# Side-chain swaps in a minibinder against aminoalkylphosphonic acid N-acetyltransferase

The target is aminoalkylphosphonic acid N-acetyltransferase from Actinomycetes.

Target sequence: MDTVSPTESESRQASQHSAGSSLRIVDLPAGDPRWPAALAVLQELRPHLTSELLNQVLTRGTPQGLRFTAVVDGEEVLAVAGWRVMDTTSVIRKIYVDDLVTTQAARSRGCGRLLLQHLADLARQWGITRIELDSGVQRHAAHRFYLRERFDIVSHHFGLNLD

Starting binder sequence: SDEIFEILLKILKKLVKIDKILDAAGGSPEVKAISFIVNHALEYVISYILKNIDNIKDKDLKDKLIKQAYEYLDKEDN

Folding the sequences together gives this model.
């Protein structure tokens, strides 16, 4: 699940940032002090997510290769990607993006593209030629963003609820 | 051959026009349901075009496809 909006530019307020903004890409390992802020950003995509559930995901997912990467501006977390390297029979090796979300207030600043470019750079360093993700069927703005970023639509994602 | 892409250009133009009409029509449940279908059609058509864009031999057709696709892809969504 992901969220991308081309512009919620109700942020008409002059930014304190220059054109050469201090946006940084940072890793978010388990225990990072920025996790409360990152959780708030993730909750915009995952409203059910609590700190307890996030802690479960980090505890269980980290040994499986789950990683989180953020765009930050000073102390603010603007965007979060949750991702992992996967080996599958269909693609031998890929980066799979579980989460890609930019906080509403920062959506016009290109954070999603920065995160995807960062993951693409890592993939190139590692000899990985594929990034994949899925996106909720209703998230047309996100779909437009992924198509602008040259993603192809390659499969249907089917879910079965086992409650 | 480029014949499939000539057909896709006609389809794409119609879908983009329909999308604009639906955006102007507002947010009734019926309009939203139709808009959902039209957006998905646009997404699949554009994905196919862009995946195959380097296989298109007619440069004028290629330029028209790109222009029309990005009219939708660059749409502001708020």
């Amino acid at each position: 699940m992901d969220t991308v909006s081309p512009t919620e530019s109700e942020s008409r307020q002059a930014s304190q940032h220059s054109a050469g903004s201090s946006l940084r890409i940072v890793d978010l390992p388990a225990g990072d002090p920025r996790w409360p802020a990152a959780l708030a950003v993730l909750q915009e995509l995952r409203p059910h997510l609590t700190s307890e559930l996030l802690n479960q995901v980090l505890t269980r997912g980290t040994p499986q290769g789950l990683r989180f990467t953020a765009v930050v501006d000073g102390e603010e977390v603007l965007a979060v990607a949750g991702w992992r390297v996967m080996d599958t029979t269909s693609v031998i090796r890929k980066i799979y993006v579980d989460d890609l979300v930019t906080t509403q207030a920062a959506r016009s600043r290109g954070c999603g593209r920065l995160l995807l470019q960062h993951l693409a750079d890592l993939a190139r360093q590692w000899g990985i030629t594929r990034i994949e993700l899925d996106s909720g069927v209703q998230r047309h703005a996100a779909h437009r963003f992924y198509l602008r970023e040259r993603f192809d639509i390659v499969s249907h994602h089917f879910g079965l609820n086992l409650d | 051959s480029d014949e499939i892409f000539e057909i896709l250009l006609k389809i794409l133009k119609k879908l983009v026009k329909i999308d604009k009409i639906l955006d102007a029509a507002g947010g009734s449940p019926e309009v939203k349901a139709i808009s959902f279908i039209v957006n998905h059609a646009l997404e699949y058509v554009i994905s196919y075009i862009l995946k195959n864009i380097d296989n298109i031999k007619d440069k004028d057709l290629k330029d028209k496809l790109i222009k029309q696709a990005y009219e939708y892809l660059d749409k502001e969504d708020n």

All structures and changes in binding described here are predictions, not measurements.

## 1. N39E, L73S and D77K

In the starting binder, Asn39 rests on target His140, Leu73 lies against target Arg144, Leu147 and Arg148, and Asp77 touches target Ala141 and forms a salt bridge with Arg144. Predicted affinity after these swaps is greatly reduced, and the starting design remains the parent. The variant cannot be placed reliably. Reversing a charge beside an arginine and shrinking a hydrophobic side chain could both contribute.

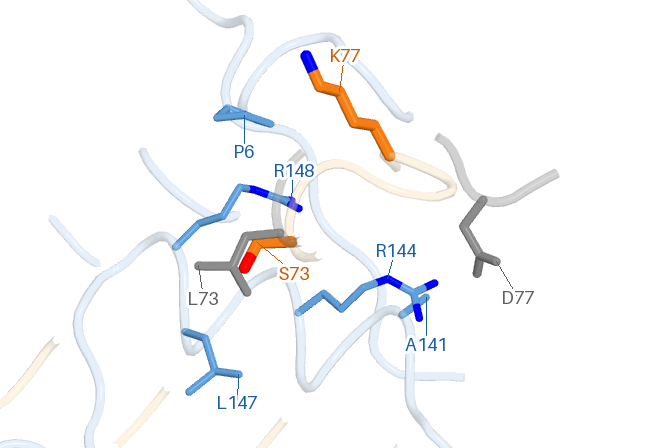
L73S and D77K near target Ala141, Arg144, Leu147 and Arg148, with old side chains gray, new ones orange and target residues blue. Dashes in these pictures mark polar contacts in a single prediction; the text counts only contacts that most of the models share.

## 2. E43Q, Y70N and Y72R

Binder Glu43 hydrogen-bonds to target His140 and His143 and touches Leu147. Binder Tyr70 grazes target Arg148 and Arg150, while Tyr72 leans on target Arg144. Once the swaps are introduced, the modelled interaction weakens sharply. No dependable pose emerges, but losing the carboxylate by the histidines or the ring against Arg144 is a plausible cause.

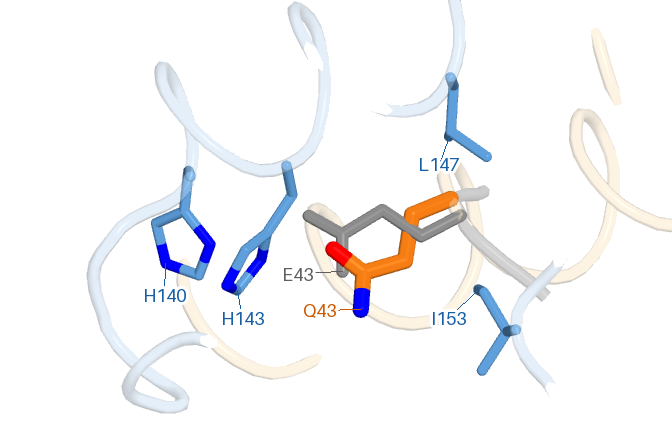
E43Q with target His140, His143, Leu147 and Ile153.

## 3. F36Y, N39S and L73Q

Binder Phe36 covers target Val137, Gln138 and His140, binder Asn39 shares that histidine, and Leu73 meets target Arg144, Leu147 and Arg148. Relative to the parent, these swaps make the predicted interaction much weaker. The binding geometry is uncertain. A polar amide may substitute poorly for leucine, although the other swaps could also be responsible.

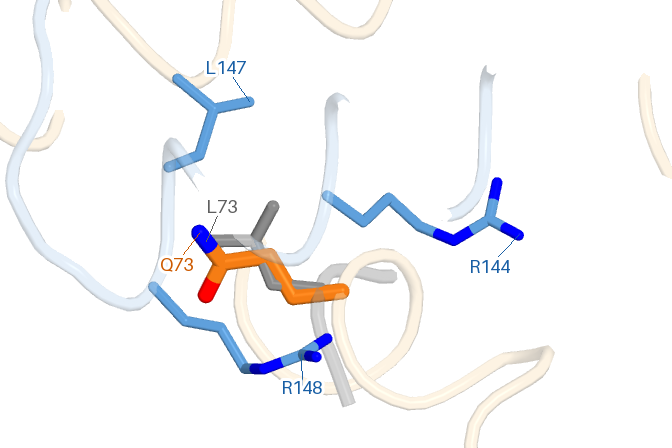
L73Q beside target Arg144, Leu147 and Arg148.

## 4. E43R, S47T and E76L

Binder Glu43 bridges target His140 and His143, Ser47 hydrogen-bonds to the backbone of target Ile153, and binder Glu76 only brushes target Thr7. Computed affinity after the swaps falls steeply. With no trustworthy pose, the reason is conjectural: arginine cannot accept hydrogen bonds as glutamate does, and threonine's methyl group may crowd the target backbone.

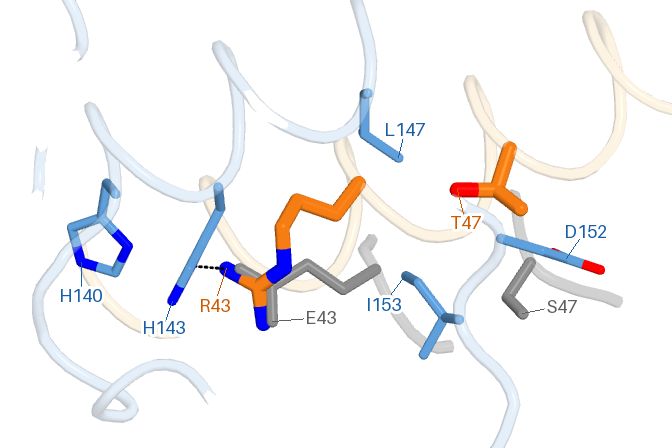
E43R and S47T with target His140, His143, Leu147, Asp152 and Ile153.

## 5. E43M, Y72Q and N78K

Binder Glu43 engages the target's histidine pair and Tyr72 its Arg144, while binder Asn78 has no lasting contact. With these swaps in place, the predicted interaction weakens greatly. Met43 lies against target His143, Leu147 and Ile153 without glutamate's hydrogen bonds, and Gln72 scarcely reaches Arg144. Binder His40 also loses contact with target His140, and Ser47 its bond to target Ile153. Hydrophobic contact apparently fails to cover these losses.

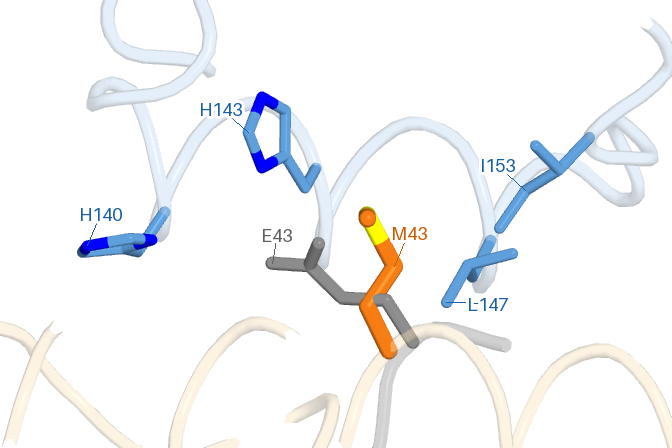
E43M among target His140, His143, Leu147 and Ile153.

## 6. E3S, I34A and H40T

Binder His40, on the second helix, touches target Val137 and His140 and hydrogen-bonds to the Val137 backbone. Binder Glu3 and Ile34 make no persistent target contact. Compared with the parent, the variant is predicted to bind more strongly, and it becomes the new parent. Thr40 only skims His140, while Ser3 and Ala34 stay off the interface. The contacts do not explain the gain, though a smaller residue at position 40 might relieve crowding.

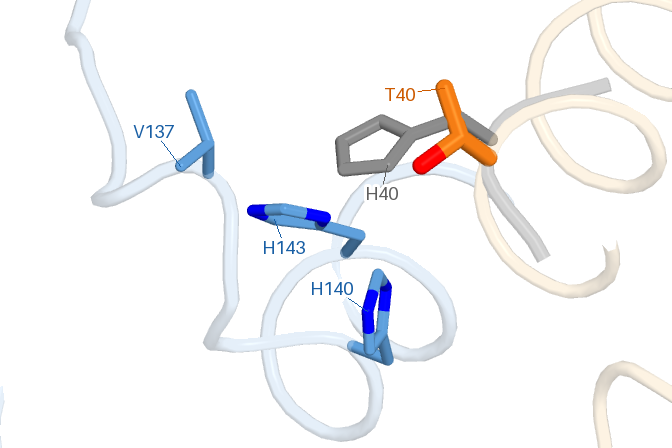
H40T near target Val137, His140 and His143.

## 7. F36V, L73Q and E76D

Binder Phe36 sits over target Val137, Gln138 and His140, and Leu73 over target Arg144, Leu147 and Arg148; binder Glu76 now has no regular partner. Expected affinity after the swaps is much lower, and no reliable complex is found. L73Q again accompanies a large loss, but valine may also be too small to cover the surface beneath phenylalanine.

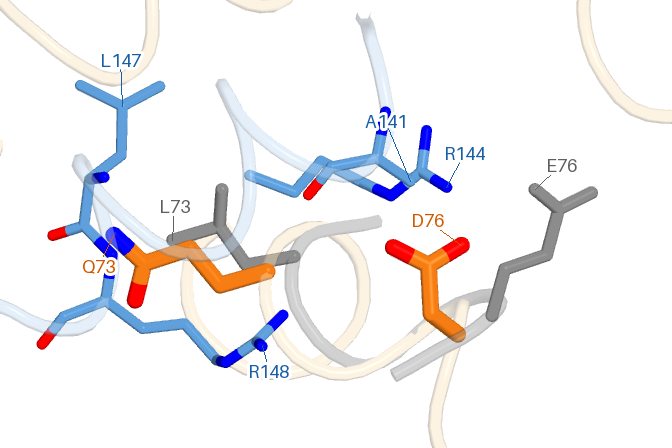
L73Q and E76D, with the variant overlaid on the earlier design's pose, near target Ala141, Arg144, Leu147 and Arg148.

## 8. K10P, E30K and N39Q

Of these binder positions, only Asn39 steadily touches the target, at His140. Once the swaps are made, the modelled interaction strengthens, and all three are carried forward. Gln39 keeps the His140 contact and adds a hydrogen bond to target Arg144, probably through the reach of its extra methylene. Pro10 and Lys30 remain off the interface, although indirect contributions cannot be excluded.

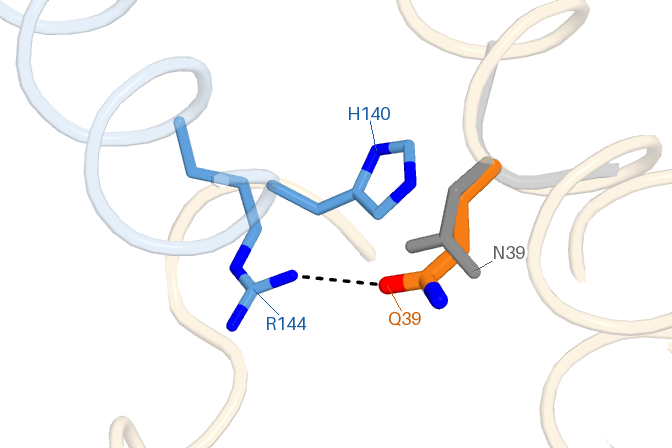
N39Q with target His140 and Arg144.

## 9. Q39N, E43L and I66L

Binder Gln39 hydrogen-bonds to target Arg144, and Glu43 to target His140 and His143; binder Ile66 lies outside the interface. Relative to the parent, the swaps make predicted binding weaker. Asn39 retains only His140, and Leu43 touches both histidines and Arg144 without hydrogen bonding. Binder Tyr72 loses a hydrogen bond it makes to Arg144 in the parent. These losses seem to outweigh a new bond from binder Thr40 to His140 and a contact between binder Ser47 and target Leu147.

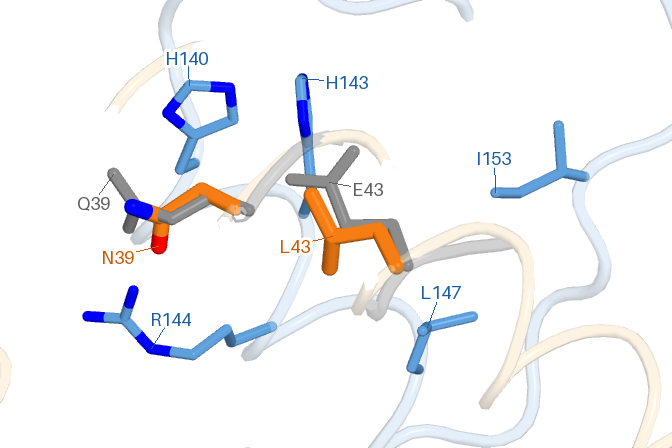
E43L and Q39N with target His140, His143, Arg144 and Leu147.

## 10. E43Q, Y72Q and D77L

Binder Glu43 holds the target's histidine pair, while Tyr72 and Asp77 make polar contacts with target Arg144. Predicted affinity after the swaps drops sharply. Gln43 bonds to target His143 but not His140, which binder Thr40 picks up. Gln72 and Leu77 merely graze target Arg144 and Arg148, respectively. The loss may reflect both the neutral residue at position 43 and the looser hold on Arg144.

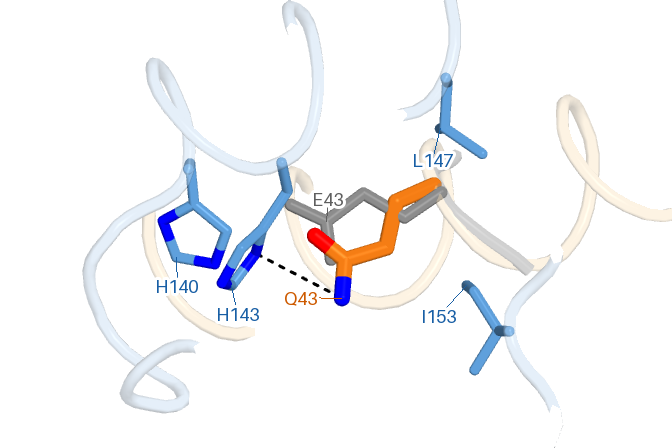
E43Q beside target His140, His143, Leu147 and Ile153.

## 11. F36S, K51H and D77Y

Binder Phe36 covers the target patch around Val137, Lys51 rests on target Asp152, and Asp77 pairs with target Arg144. Once the swaps are introduced, the computed interaction weakens. Ser36 hydrogen-bonds to target Gln138 and His140, His51 bonds to Asp152, and Tyr77 lies against target Arg107. The added hydrogen bonds apparently do not repay the lost aromatic contact and salt bridge.

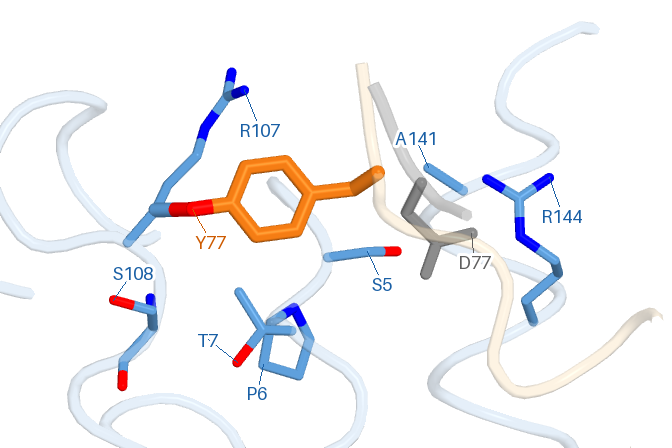
D77Y with nearby target residues, including Arg107, Ala141 and Arg144.

## 12. S47R, Y72R and K75M

Binder Ser47 bonds to the backbone of target Ile153, and binder Tyr72 and Lys75 both contact target Arg144. Against the parent, this variant is predicted to bind far more weakly. Arg47 keeps the backbone bond, and both it and binder Lys51 form salt bridges with target Asp152. However, Arg72 puts positive charge against Arg144, Met75 hardly reaches that residue, and binder Asp77 leaves target Ala141. Disruption around Arg144 probably outweighs the new ion pairs.

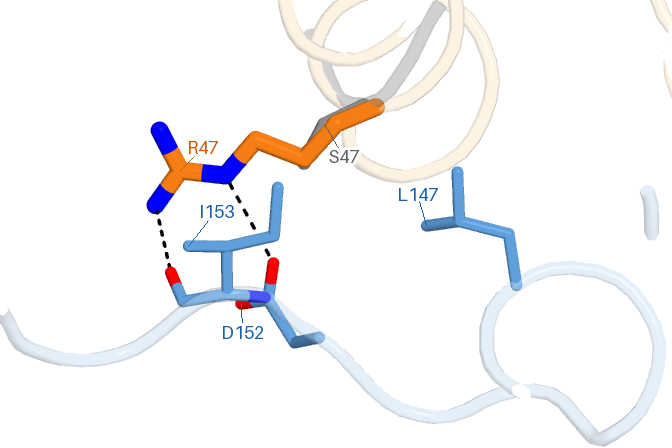
S47R, with the old binder overlaid on the new pose, near target Leu147, Asp152 and Ile153.

## 13. F36Y, K51L and K75M

Binder Phe36 contacts target Val137, Gln138 and His140, Lys51 meets target Asp152, and Lys75 lies against target Arg144 despite their like charges. Modelled affinity after the swaps is reduced. Tyr36 and Leu51 keep the same partners, but Met75 largely withdraws from Arg144, and binder Leu73 no longer nestles against target Arg148. Any relief of repulsion seems too small to offset the other changes.

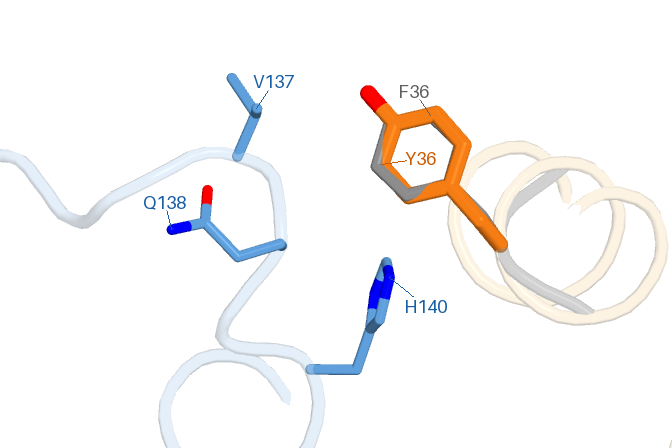
F36Y against target Val137, Gln138 and His140.

## 14. Y44S, S47R and L73A

Binder Tyr44 touches target Ile153 and hydrogen-bonds to His156, Ser47 bonds to the target backbone at Ile153, and Leu73 contacts target Arg144, Leu147 and Arg148. With the swaps in place, the predicted interaction weakens severely. The variant has no well-defined pose. Truncating tyrosine and leucine together plausibly strips contact surface from both the second and third binder helices.

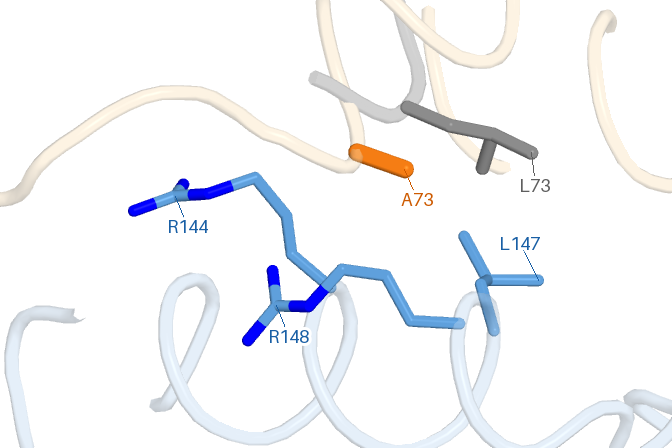
L73A beside target Arg144, Leu147 and Arg148.

## 15. Q39N, L73P and D77N

Binder Gln39, Leu73 and Asp77 all meet target Arg144, and the Leu73 backbone hydrogen-bonds to target Arg148. Relative to the parent, the swaps make the expected interaction far weaker. No reliable placement results. Proline may distort the end of the third helix, while the asparagines offer less reach at position 39 and no charge at 77.

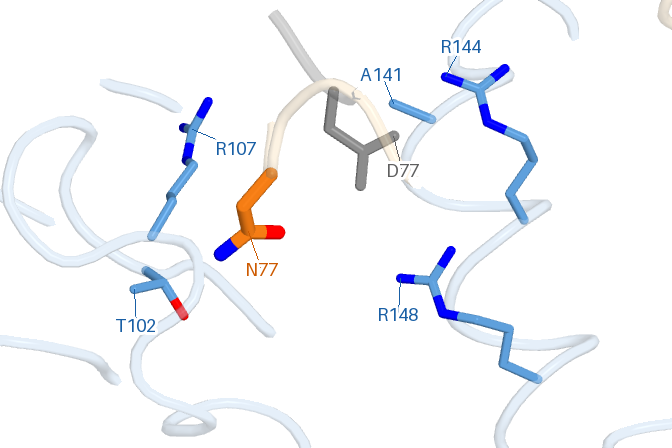
D77N, with the variant overlaid on the earlier design's pose, near target Arg107, Ala141, Arg144 and Arg148.

## 16. F36R, K75Y and D77Q

Binder Phe36 spans target Val137, Gln138 and His140, while Lys75 and Asp77, in the binder's terminal loop, contact target Arg144. Predicted affinity after these swaps is lower. Arg36 keeps only Gln138, and Tyr75 and Gln77 just brush Arg144. A new hydrogen bond from the backbone of binder Leu50 to target Arg150 seems insufficient to replace the missing ring and salt bridge.

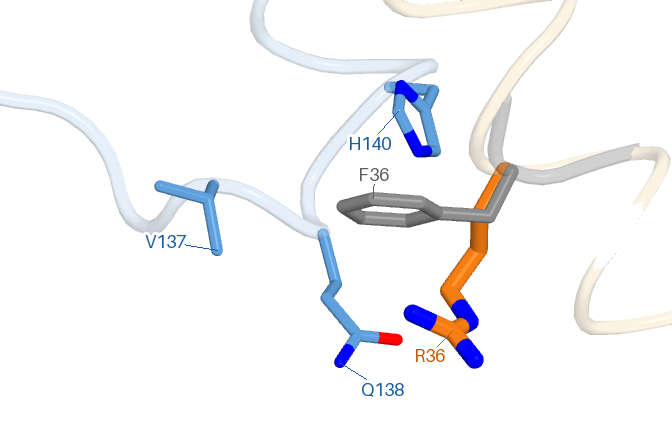
F36R with target Val137, Gln138 and His140.

## 17. E43N, K51F and K75A

Binder Glu43 bonds to target His140 and His143, Lys51 touches target Asp152, and Lys75 touches target Arg144. Once the swaps are made, the modelled interaction weakens greatly. Asn43 bonds only to His143, leaving His140 to binder Thr40. Phe51 stays on Asp152, and Ala75 scarcely meets Arg144. The resemblance to variant 10 suggests that a neutral amide cannot bridge the histidines as glutamate does.

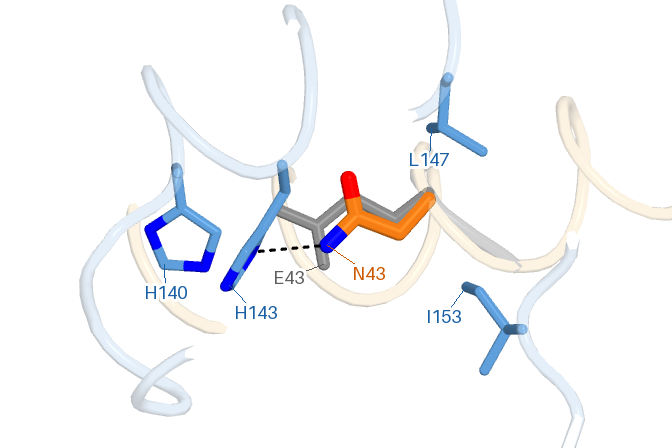
E43N among target His140, His143, Leu147 and Ile153.

## 18. L50F, K57E and D74N

Binder Leu50 lightly touches target Leu147, Asp74 grazes target Arg148, and binder Lys57 lies in a loop off the interface. Relative to the parent, the swaps make predicted binding stronger, and they are kept. Phe50 settles against target Arg150, while Glu57 and Asn74 gain no contacts. Aromatic rings pair well with arginine, making Phe50 a plausible contributor, although its effect is not isolated.

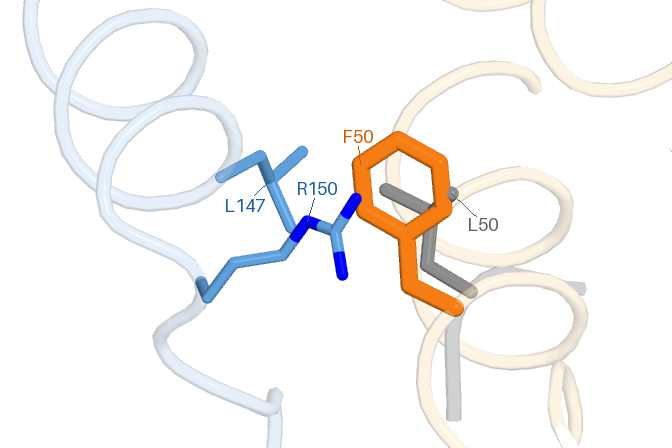
L50F with target Leu147 and Arg150.

## What the predictions favor

Variant 18 is the best design overall and is predicted to bind far better than the start. It carries E3S, K10P, E30K, I34A, N39Q, H40T, L50F, K57E and D74N.

Final binder sequence: SDSIFEILLPILKKLVKIDKILDAAGGSPKVKAASFIVQTALEYVISYIFKNIDNIEDKDLKDKLIKQAYEYLNKEDN

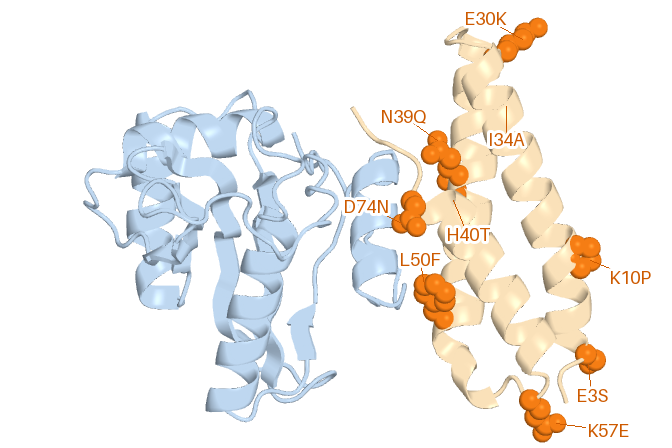
The final complex, with the target pale blue, the binder pale orange and side chains that differ from the start as orange spheres.

Because every variant combines swaps, preferences at single positions are inferred. Along the binder's second helix, the predictions favor Phe36 over target Val137, Gln138 and His140, Gln39 reaching target Arg144, and Glu43 bridging target His140 and His143. Every replacement of Glu43 accompanies a predicted loss, whereas position 40 accepts the smaller threonine. Further along, the hydroxyl-bearing Tyr44 and Ser47 suit target His156 and the Ile153 backbone, an aromatic ring at 50 suits target Arg150, and Lys51 lies against target Asp152.

Near the binder's C-terminus, the favored arrangement surrounds target Arg144 with aromatic Tyr72, hydrophobic Leu73 and acidic Asp77. Binder Lys75 is tolerated there despite its charge, and no variant that removes it improves predicted binding. The predictions argue against positive charge at binder positions 43, 72 and 77, against small, polar or proline residues at 73, and against giving up the ring at 36 or the hold on Arg144 for extra polar contacts elsewhere.